User: The target is a ribbon-helix-helix domain-containing protein from Alphaproteobacteria, and the binder is a 77-residue minibinder.

Target sequence: MNLIKKSFTLEGHKTSIALEPEFWEALGKLAEMSDSSLPKLISSIDENRSNRPLASAIRVYCLTAKIK

Starting binder: SEEEAAERAAAVEQGLTEFTYRQDRVITLLMRLLISAERKGDERMLRKVTELARPFLASPGPADAFRRMAEELARQQ

The predicted pose of the binder on its target:
Amino acid sequence: MNLIKKSFTLEGHKTSIALEPEFWEALGKLAEMSDSSLPKLISSIDENRSNRPLASAIRVYCLTAKIK
Amino acid sequence: SEEEAAERAAAVEQGLTEFTYRQDRVITLLMRLLISAERKGDERMLRKVTELARPFLASPGPADAFRRMAEELARQQ
């Protein structure tokens, strides 16, 4: 299983996120579809994740979008 | 005691972490199945996997609900 790590500056803080390639591809398409950037979309997910780890929240977000 | 309550809370947090990890593995498998079925045009598989994935759409998720219940039980000590 191949995790890809990418780093972002989210609201002034550096954050590193490791996700499988399928999720990076899905997340990129979702950002494009909403005329947003990848960091902007991730920041939005981060703000709504409550106590869930960010990578976990992103995976749920992508799955939710895929089956809607 | 406060020390006993802290130990119980830590054990619950560890359990929630392990649960989230296992949940993420299932989510990853479901995502891969959906992508494969979509690529093949396999509508029956798409419907089947979608139904298996539906419980993961709820908010708060199962892990959050379990965490809240466990924290409440720890507080009652």
């Amino acid at each position: 299983m191949n995790l890809i790590k990418k780093s972002f500056t989210l609201e002034g803080h550096k954050t590193s996120i490791a996700l499988e390639p399928e999720f990076w591809e899905a997340l990129g398409k979702l950002a494009e579809m909403s005329d947003s950037s990848l960091p902007k979309l991730i920041s939005s997910i981060d703000e709504n994740r409550s106590n869930r780890p960010l990578a976990s929240a992103i995976r749920v977000y992508c799955l939710t979008a895929k089956i809607k | 005691s406060e020390e006993e309550a802290a130990e119980r809370a830590a054990a619950v947090e560890q359990g929630l972490t392990e649960f989230t990890y296992r949940q993420d593995r299932v989510i990853t498998l479901l995502m891969r199945l959906l992508i494969s079925a979509e690529r093949k045009g396999d509508e029956r598989m798409l419907r089947k996997v979608t139904e298996l994935a539906r419980p993961f759409l709820a908010s708060p998720g199962p892990a959050d609900a379990f965490r809240r219940m466990a924290e409440e039980l720890a507080r009652q000590q």

Where do they meet?

Expert: The site is mostly helical. Target F23, L63 and I67 offer a nonpolar surface, accompanied by charged E20, E22, R59 and K66, and the binder's first two helices lie against it. All the complexes are computer models, and the binding outcomes are predicted from them, not measured.

User: Take the starting binder as the current lead. Its I27 rests against target F23, R59 and L63, and its T50 against I67. What happens to binding in the I27M, T50Y variant?

Expert: It likely drops sharply. No reliable binding pose emerges. Flexible methionine may fit less well than branched isoleucine, or tyrosine may crowd target I67.

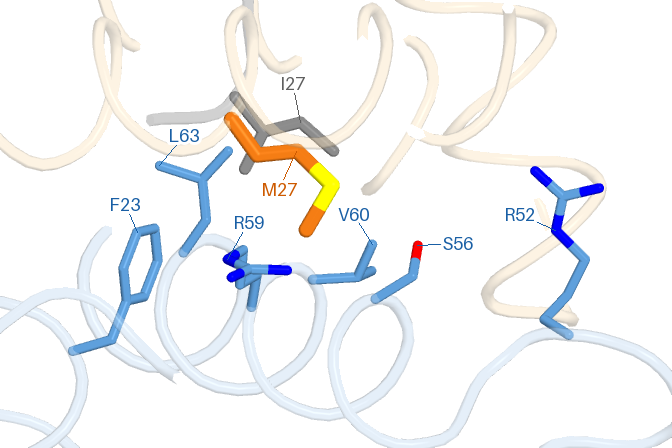
Binder I27M near target F23, R59 and L63, with the old side chain gray, the new one orange and target residues blue. Dashes in these pictures mark polar contacts in a single prediction; the text follows the consensus of the predictions, so the two can differ.

User: Binder D24 hydrogen-bonds to target S56 and forms a salt bridge with R59, while binder A53 contacts target L63 and I67. What are D24G and A53I likely to do to binding?

Expert: Likely diminish it greatly, leaving the binder's placement uncertain. Glycine removes the carboxylate behind both polar contacts and may loosen helix 1, while isoleucine may be too bulky at 53.

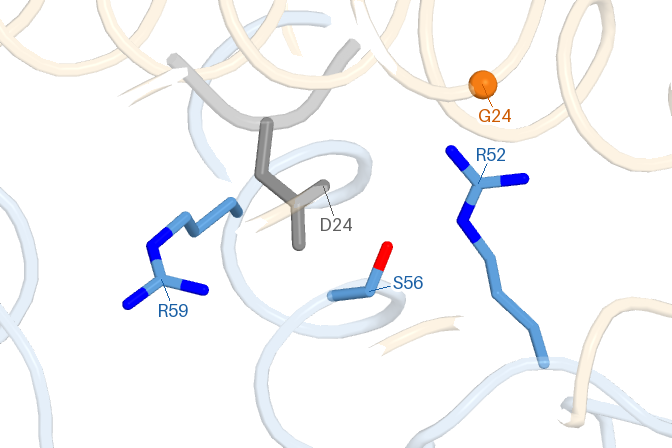
Binder D24G overlaid on the earlier pose, beside target S56 and R59.

User: Binder D24 pairs with target R59, binder E38 pairs with target K66, and binder R67 grazes target N51. True or false: with D24E, E38P and R67Y, predicted binding falls below the current lead's.

Expert: True, far below, with no dependable pose. Glutamate keeps the charge but may overreach, while proline removes a salt bridge and could distort helix 1.

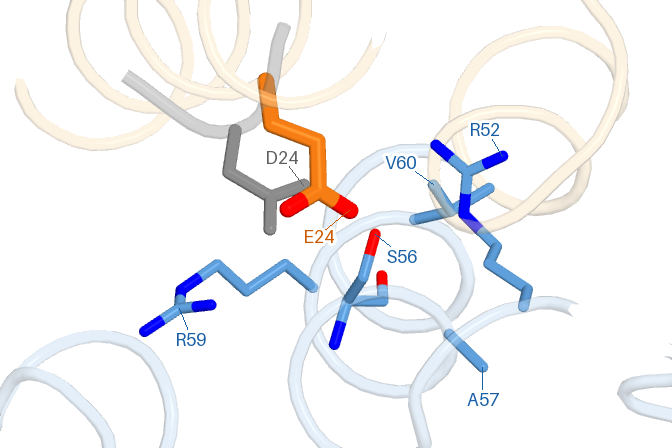
Binder D24E overlaid on the earlier pose, near target R52, S56 and R59.

User: Binder L34 contacts target K66 and I67, and binder A53 meets target L63 and I67. Summarise the binding consequence of L34Q with A53V.

Expert: Reduced predicted binding. Q34 only brushes target L63 and K66, although V53 adds target T64 to its contacts. Binder D24 also loses its packing against target R59, as does binder M31 against target K66. Polar glutamine probably covers this patch less well than leucine.

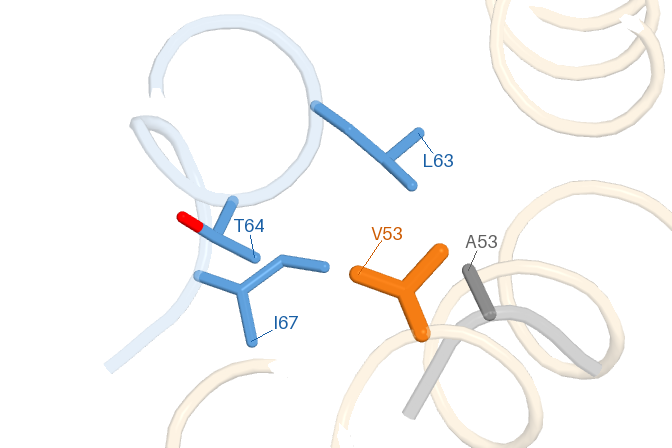
Binder A53V beside target L63, T64 and I67.

User: Binder M31 nestles among target F23, C62, L63 and K66. Binder I35 touches target E22, and binder L57 touches target T64 and I67. What happens to binding with M31L, I35L and L57A?

Expert: It likely goes down. L31 loses target C62 and L63, and binder L34 loses target I67. There are gains: L35 reaches target K66, A57's backbone hydrogen-bonds to target T64, and binder D64 pairs with target R52. These may not make up for losing methionine's reach.

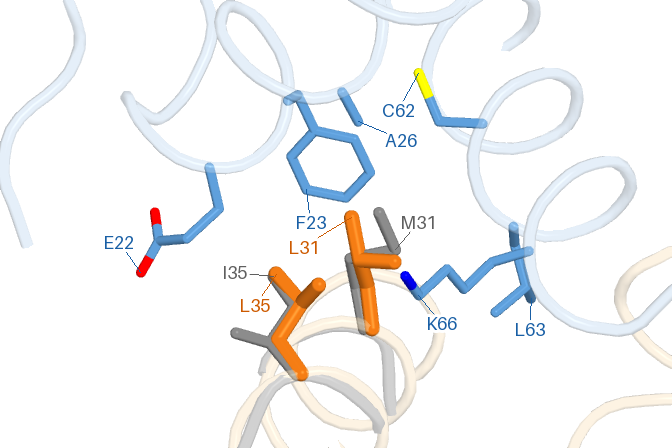
Binder M31L and I35L among target E22, F23, C62, L63 and K66.

User: Binder R32 forms a salt bridge with target E22, and binder F56 skims target V60 and L63. What are R32W and F56Y likely to do to binding?

Expert: Likely diminish it severely. The complex cannot be modelled with confidence, perhaps because tryptophan puts neutral bulk where a positive charge complemented the target's glutamate.

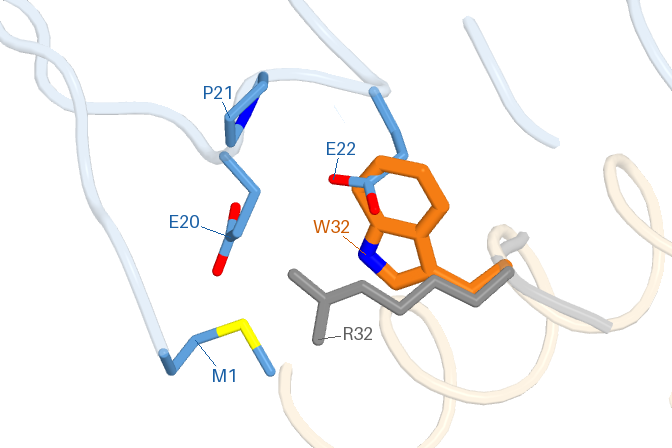
Binder R32W overlaid on the earlier pose, near target M1, E20 and E22.

User: Binder D24 engages target S56 and R59, and binder L30 leans on target L63. True or false: the D24P, L30F variant is expected to bind less well than the current lead.

Expert: True, much less well, and its pose is unresolved. Proline removes the carboxylate and may kink the main contact helix. Phenylalanine's own effect cannot be separated.

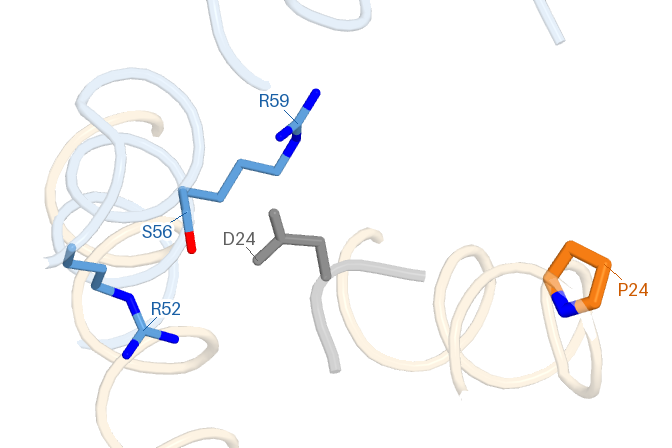
Binder D24P overlaid on the earlier pose, beside target R52, S56 and R59.

User: Binder I27 and M31 share target F23 and L63, while binder L57 covers target T64 and I67. Summarise the binding consequence of I27A, M31L and L57I.

Expert: Greatly reduced predicted binding, without a trustworthy pose. Shortening two side chains on neighbouring helical turns may leave the central nonpolar patch poorly filled.

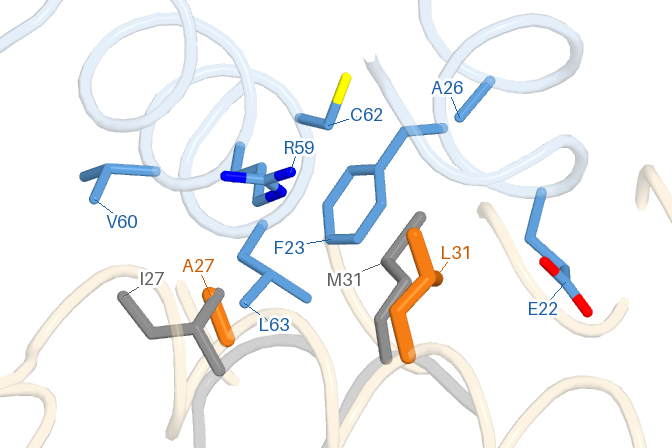
Binder M31L and I27A near target F23, R59, C62 and L63.

User: Binder I27 and T28 both touch target F23, with T28 also meeting E20, and binder E38 pairs with target K66. What happens to binding with I27Q, T28N and E38D?

Expert: It likely falls steeply, and no clear arrangement emerges. Two polar amides may suit the aromatic ring poorly, and the shorter aspartate may struggle to reach the lysine.

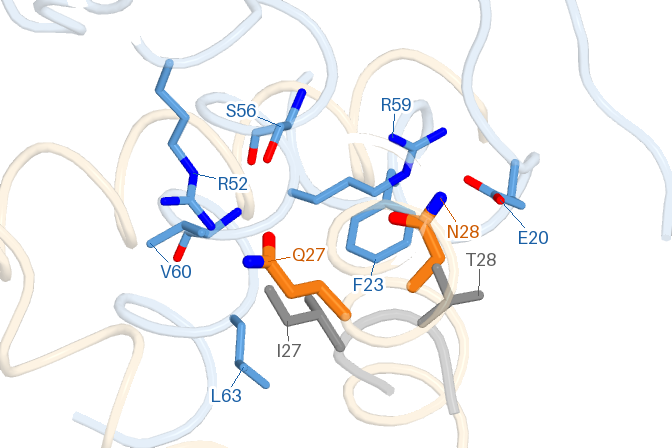
Binder I27Q and T28N overlaid on the earlier pose, near target E20, F23, R59 and L63.

User: Binder I35 lies against target E22, and binder A53 against target L63 and I67. What are I35S and A53K likely to do to binding?

Expert: Likely weaken it considerably, with the pose left in doubt. Serine offers less packing surface, and lysine may force a long, charged side chain into a nonpolar spot.

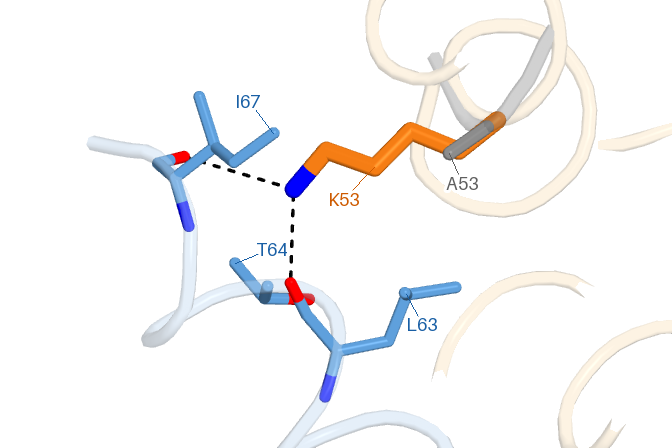
Binder A53K beside target L63, T64 and I67.

User: Binder D24 bonds with target S56 and R59, while binder R54 lightly touches target I67. True or false: with D24P and R54K, predicted binding no longer matches the current lead's.

Expert: True, it is expected to be far weaker, with no reliable pose. R54K conserves the charge, so proline at 24 is the likelier cause.

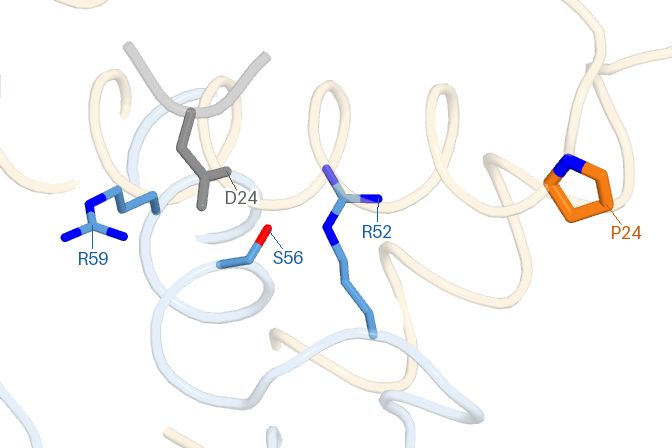
Binder D24P superimposed on the earlier pose, with target R52, S56 and R59.

User: Binder I27 and M31 cover target F23 and L63, and binder E38 bridges to target K66. Summarise the binding consequence of I27W, M31P and E38Y.

Expert: Much weaker predicted binding and no convincing placement. Crowding by tryptophan, a helix disrupted by proline and a lost charge pair could each contribute.

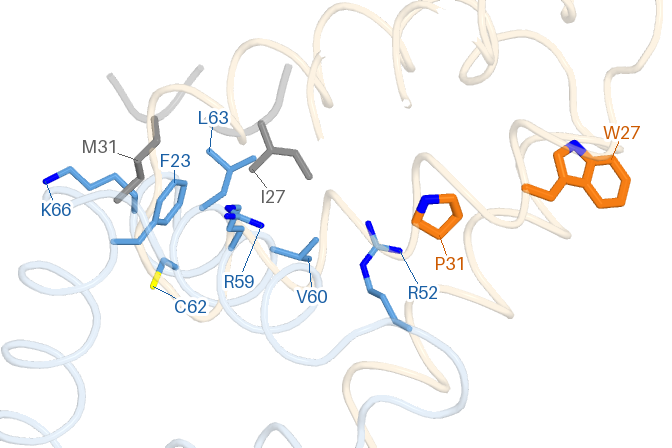
Binder M31P and I27W overlaid on the earlier pose, near target F23, R59, L63 and K66.

User: Binder I27 contacts target F23, R59 and L63, whereas binder F19 and V49 have no consistent target contact. What happens to binding with F19L, I27T and V49I?

Expert: It likely goes up, and this variant becomes the current lead. T27 keeps the same partners, while L19 and I49 stay off the interface. Binder L34 and T50 lose their packing against target I67, and binder A53 against target L63, so the contacts do not explain the gain. Threonine may fit because, like isoleucine, it branches at the beta carbon, while the other changes may help the binder's fold.

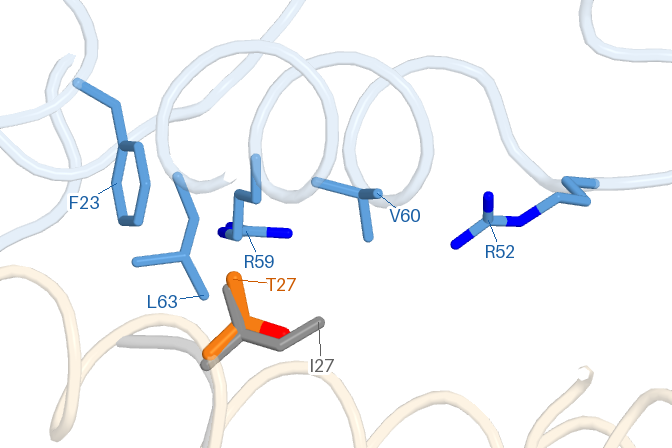
Binder I27T beside target F23, R59 and L63.

User: In this lead, T27 meets target F23, R59 and L63, and binder R32 touches target M1 and pairs with E22. What are T27W and R32W likely to do to binding?

Expert: Likely diminish it greatly, leaving no credible pose. Tryptophan is probably too large at 27, and it cannot replace the salt bridge at 32.

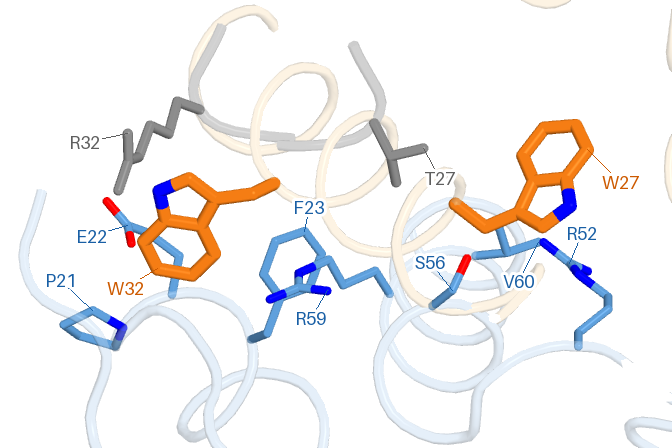
Binder T27W and R32W overlaid on the earlier pose, near target E22, F23 and R59.

User: Binder D24 engages target S56 and R59, binder L57 covers target L63, T64 and I67, and binder R67 meets target N51. True or false: D24L, L57P and R67H lower predicted binding relative to the current lead.

Expert: True, by a wide margin, and the pose is uncertain. Leucine cannot make aspartate's polar contacts, and proline may disturb helix 2.

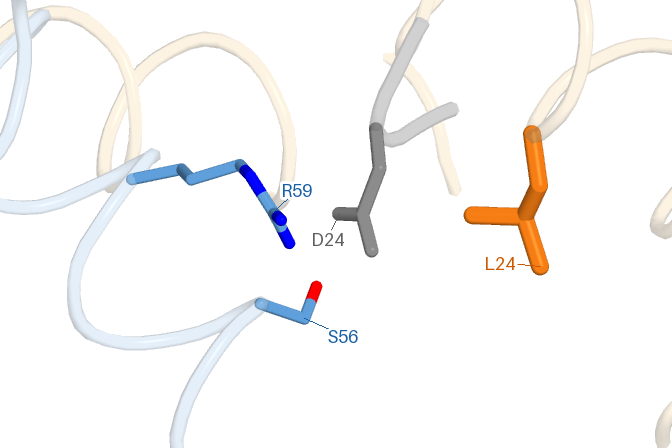
Binder D24L overlaid on the earlier pose, beside target S56 and R59.

User: Binder T20 rests on target P53, and binder F56 now on target L63. Summarise the binding consequence of T20I with F56W.

Expert: Enhanced predicted binding, so both changes join the current lead. I20 still contacts target P53, W56 has no persistent target contact, and binder R25 gains a salt bridge to target E20. Isoleucine may better match proline's nonpolar ring, and tryptophan may act within the binder, but neither can be credited alone.

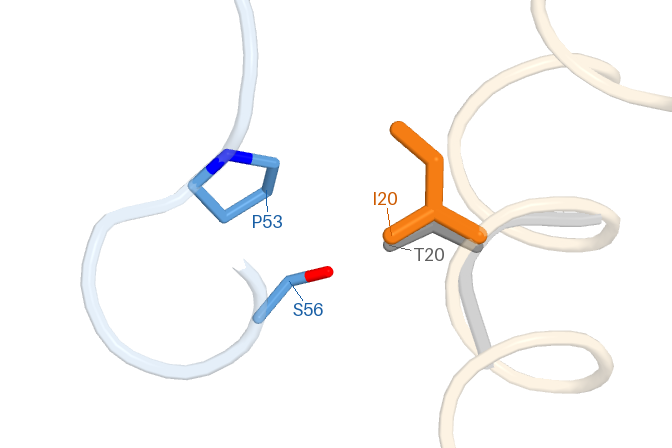
Binder T20I beside target P53 and S56.

User: Binder T28 touches target E20 and F23, binder I35 touches target E22, and binder P62 has no regular target partner. What happens to binding with T28I, I35V and P62E?

Expert: It likely drops a long way. The binder shifts, with I28 adding target M1 and R59, V35 keeping E22, and E62 staying clear. Binder D24 loses its packing against target R59, and binder R25 its bridge to target E20. Extra bulk at 28 may displace the helix.

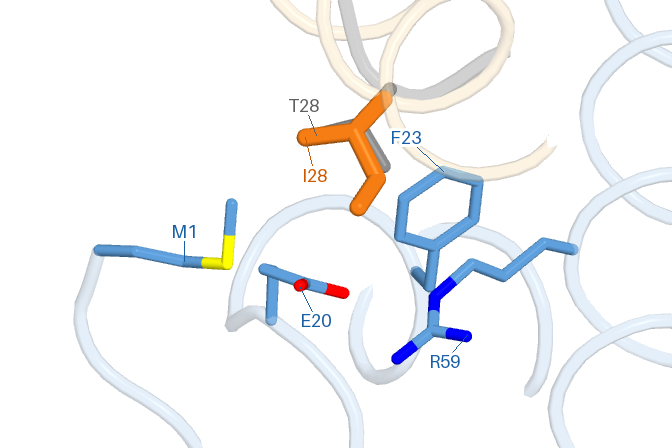
Binder T28I among target M1, E20, F23 and R59.

User: Binder I35 contacts target E22, while binder E71, in helix 3, makes no lasting target contact. What are I35V and E71Q likely to do to binding?

Expert: Likely diminish it greatly. V35 still meets target E22, and Q71 stays off the interface. Binder R39 gains a salt bridge to target E25, but binder R25 loses its bridge to target E20. Smaller valine may alter how the helix sits, though the contacts hardly explain so large a drop.

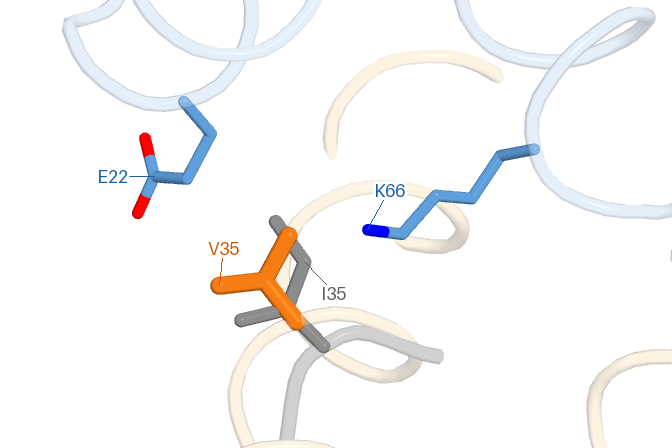
Binder I35V beside target E22 and K66.

User: Binder L16 and E43 lack stable target contacts, unlike I35 against target E22. True or false: the L16D, I35V, E43K variant is predicted to bind less well than the current lead.

Expert: True, far less well. The pose moves, and none of the new residues holds a target contact. Binder D24 loses its packing against target R59, and binder R25 its bridge to target E20. Valine is again a suspect, although the altered charges could also unsettle the binder.

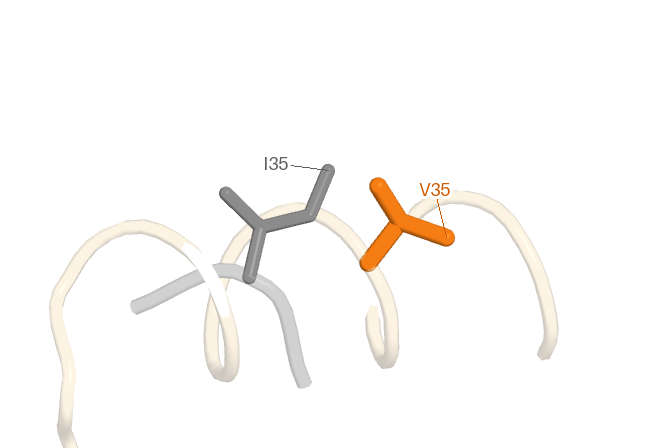
Binder I35V with the old binder overlaid on the new pose and no target residue near enough to draw.

User: Which design comes out best overall?

Expert: The one carrying F19L, T20I, I27T, V49I and F56W, which is predicted to bind far better than the start and has a confidently modelled interface.

Final binder: SEEEAAERAAAVEQGLTELIYRQDRVTTLLMRLLISAERKGDERMLRKITELARPWLASPGPADAFRRMAEELARQQ

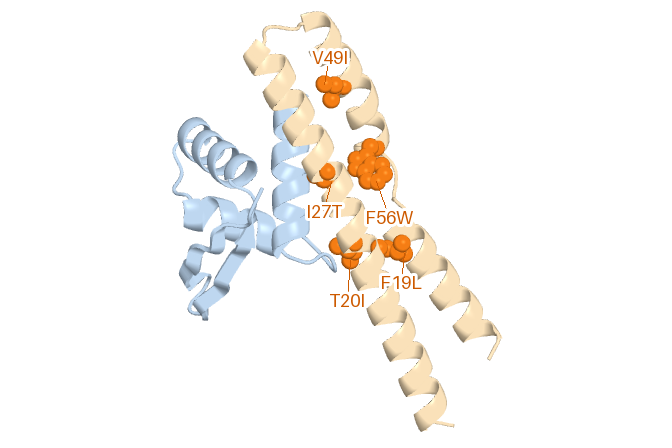
The final complex, with the target pale blue, the binder pale orange and side chains that differ from the start as orange spheres.

User: What does this target want from a binder?

Expert: The predictions favor an unbroken first helix with a mostly nonpolar centre: isoleucine at 20 against target P53, a compact beta-branched residue at 27 against R59 and L63, threonine at 28 against E20 and F23, and methionine at 31 reaching F23, C62, L63 and K66. Binder L30, L34 and I35 extend that surface. On helix 2, small A53 and nonpolar L57 cover the area around target I67.

They also favor complementary charges around this centre. Binder D24 engages target S56 and R59, while binder R25, R32 and E38 pair with target E20, E22 and K66, respectively.

They disfavor replacing D24, prolines in the contact helices, tryptophan at 27 or 32, larger residues at 53 and smaller ones at 35. Because every variant combines changes, these preferences for individual positions remain inferences.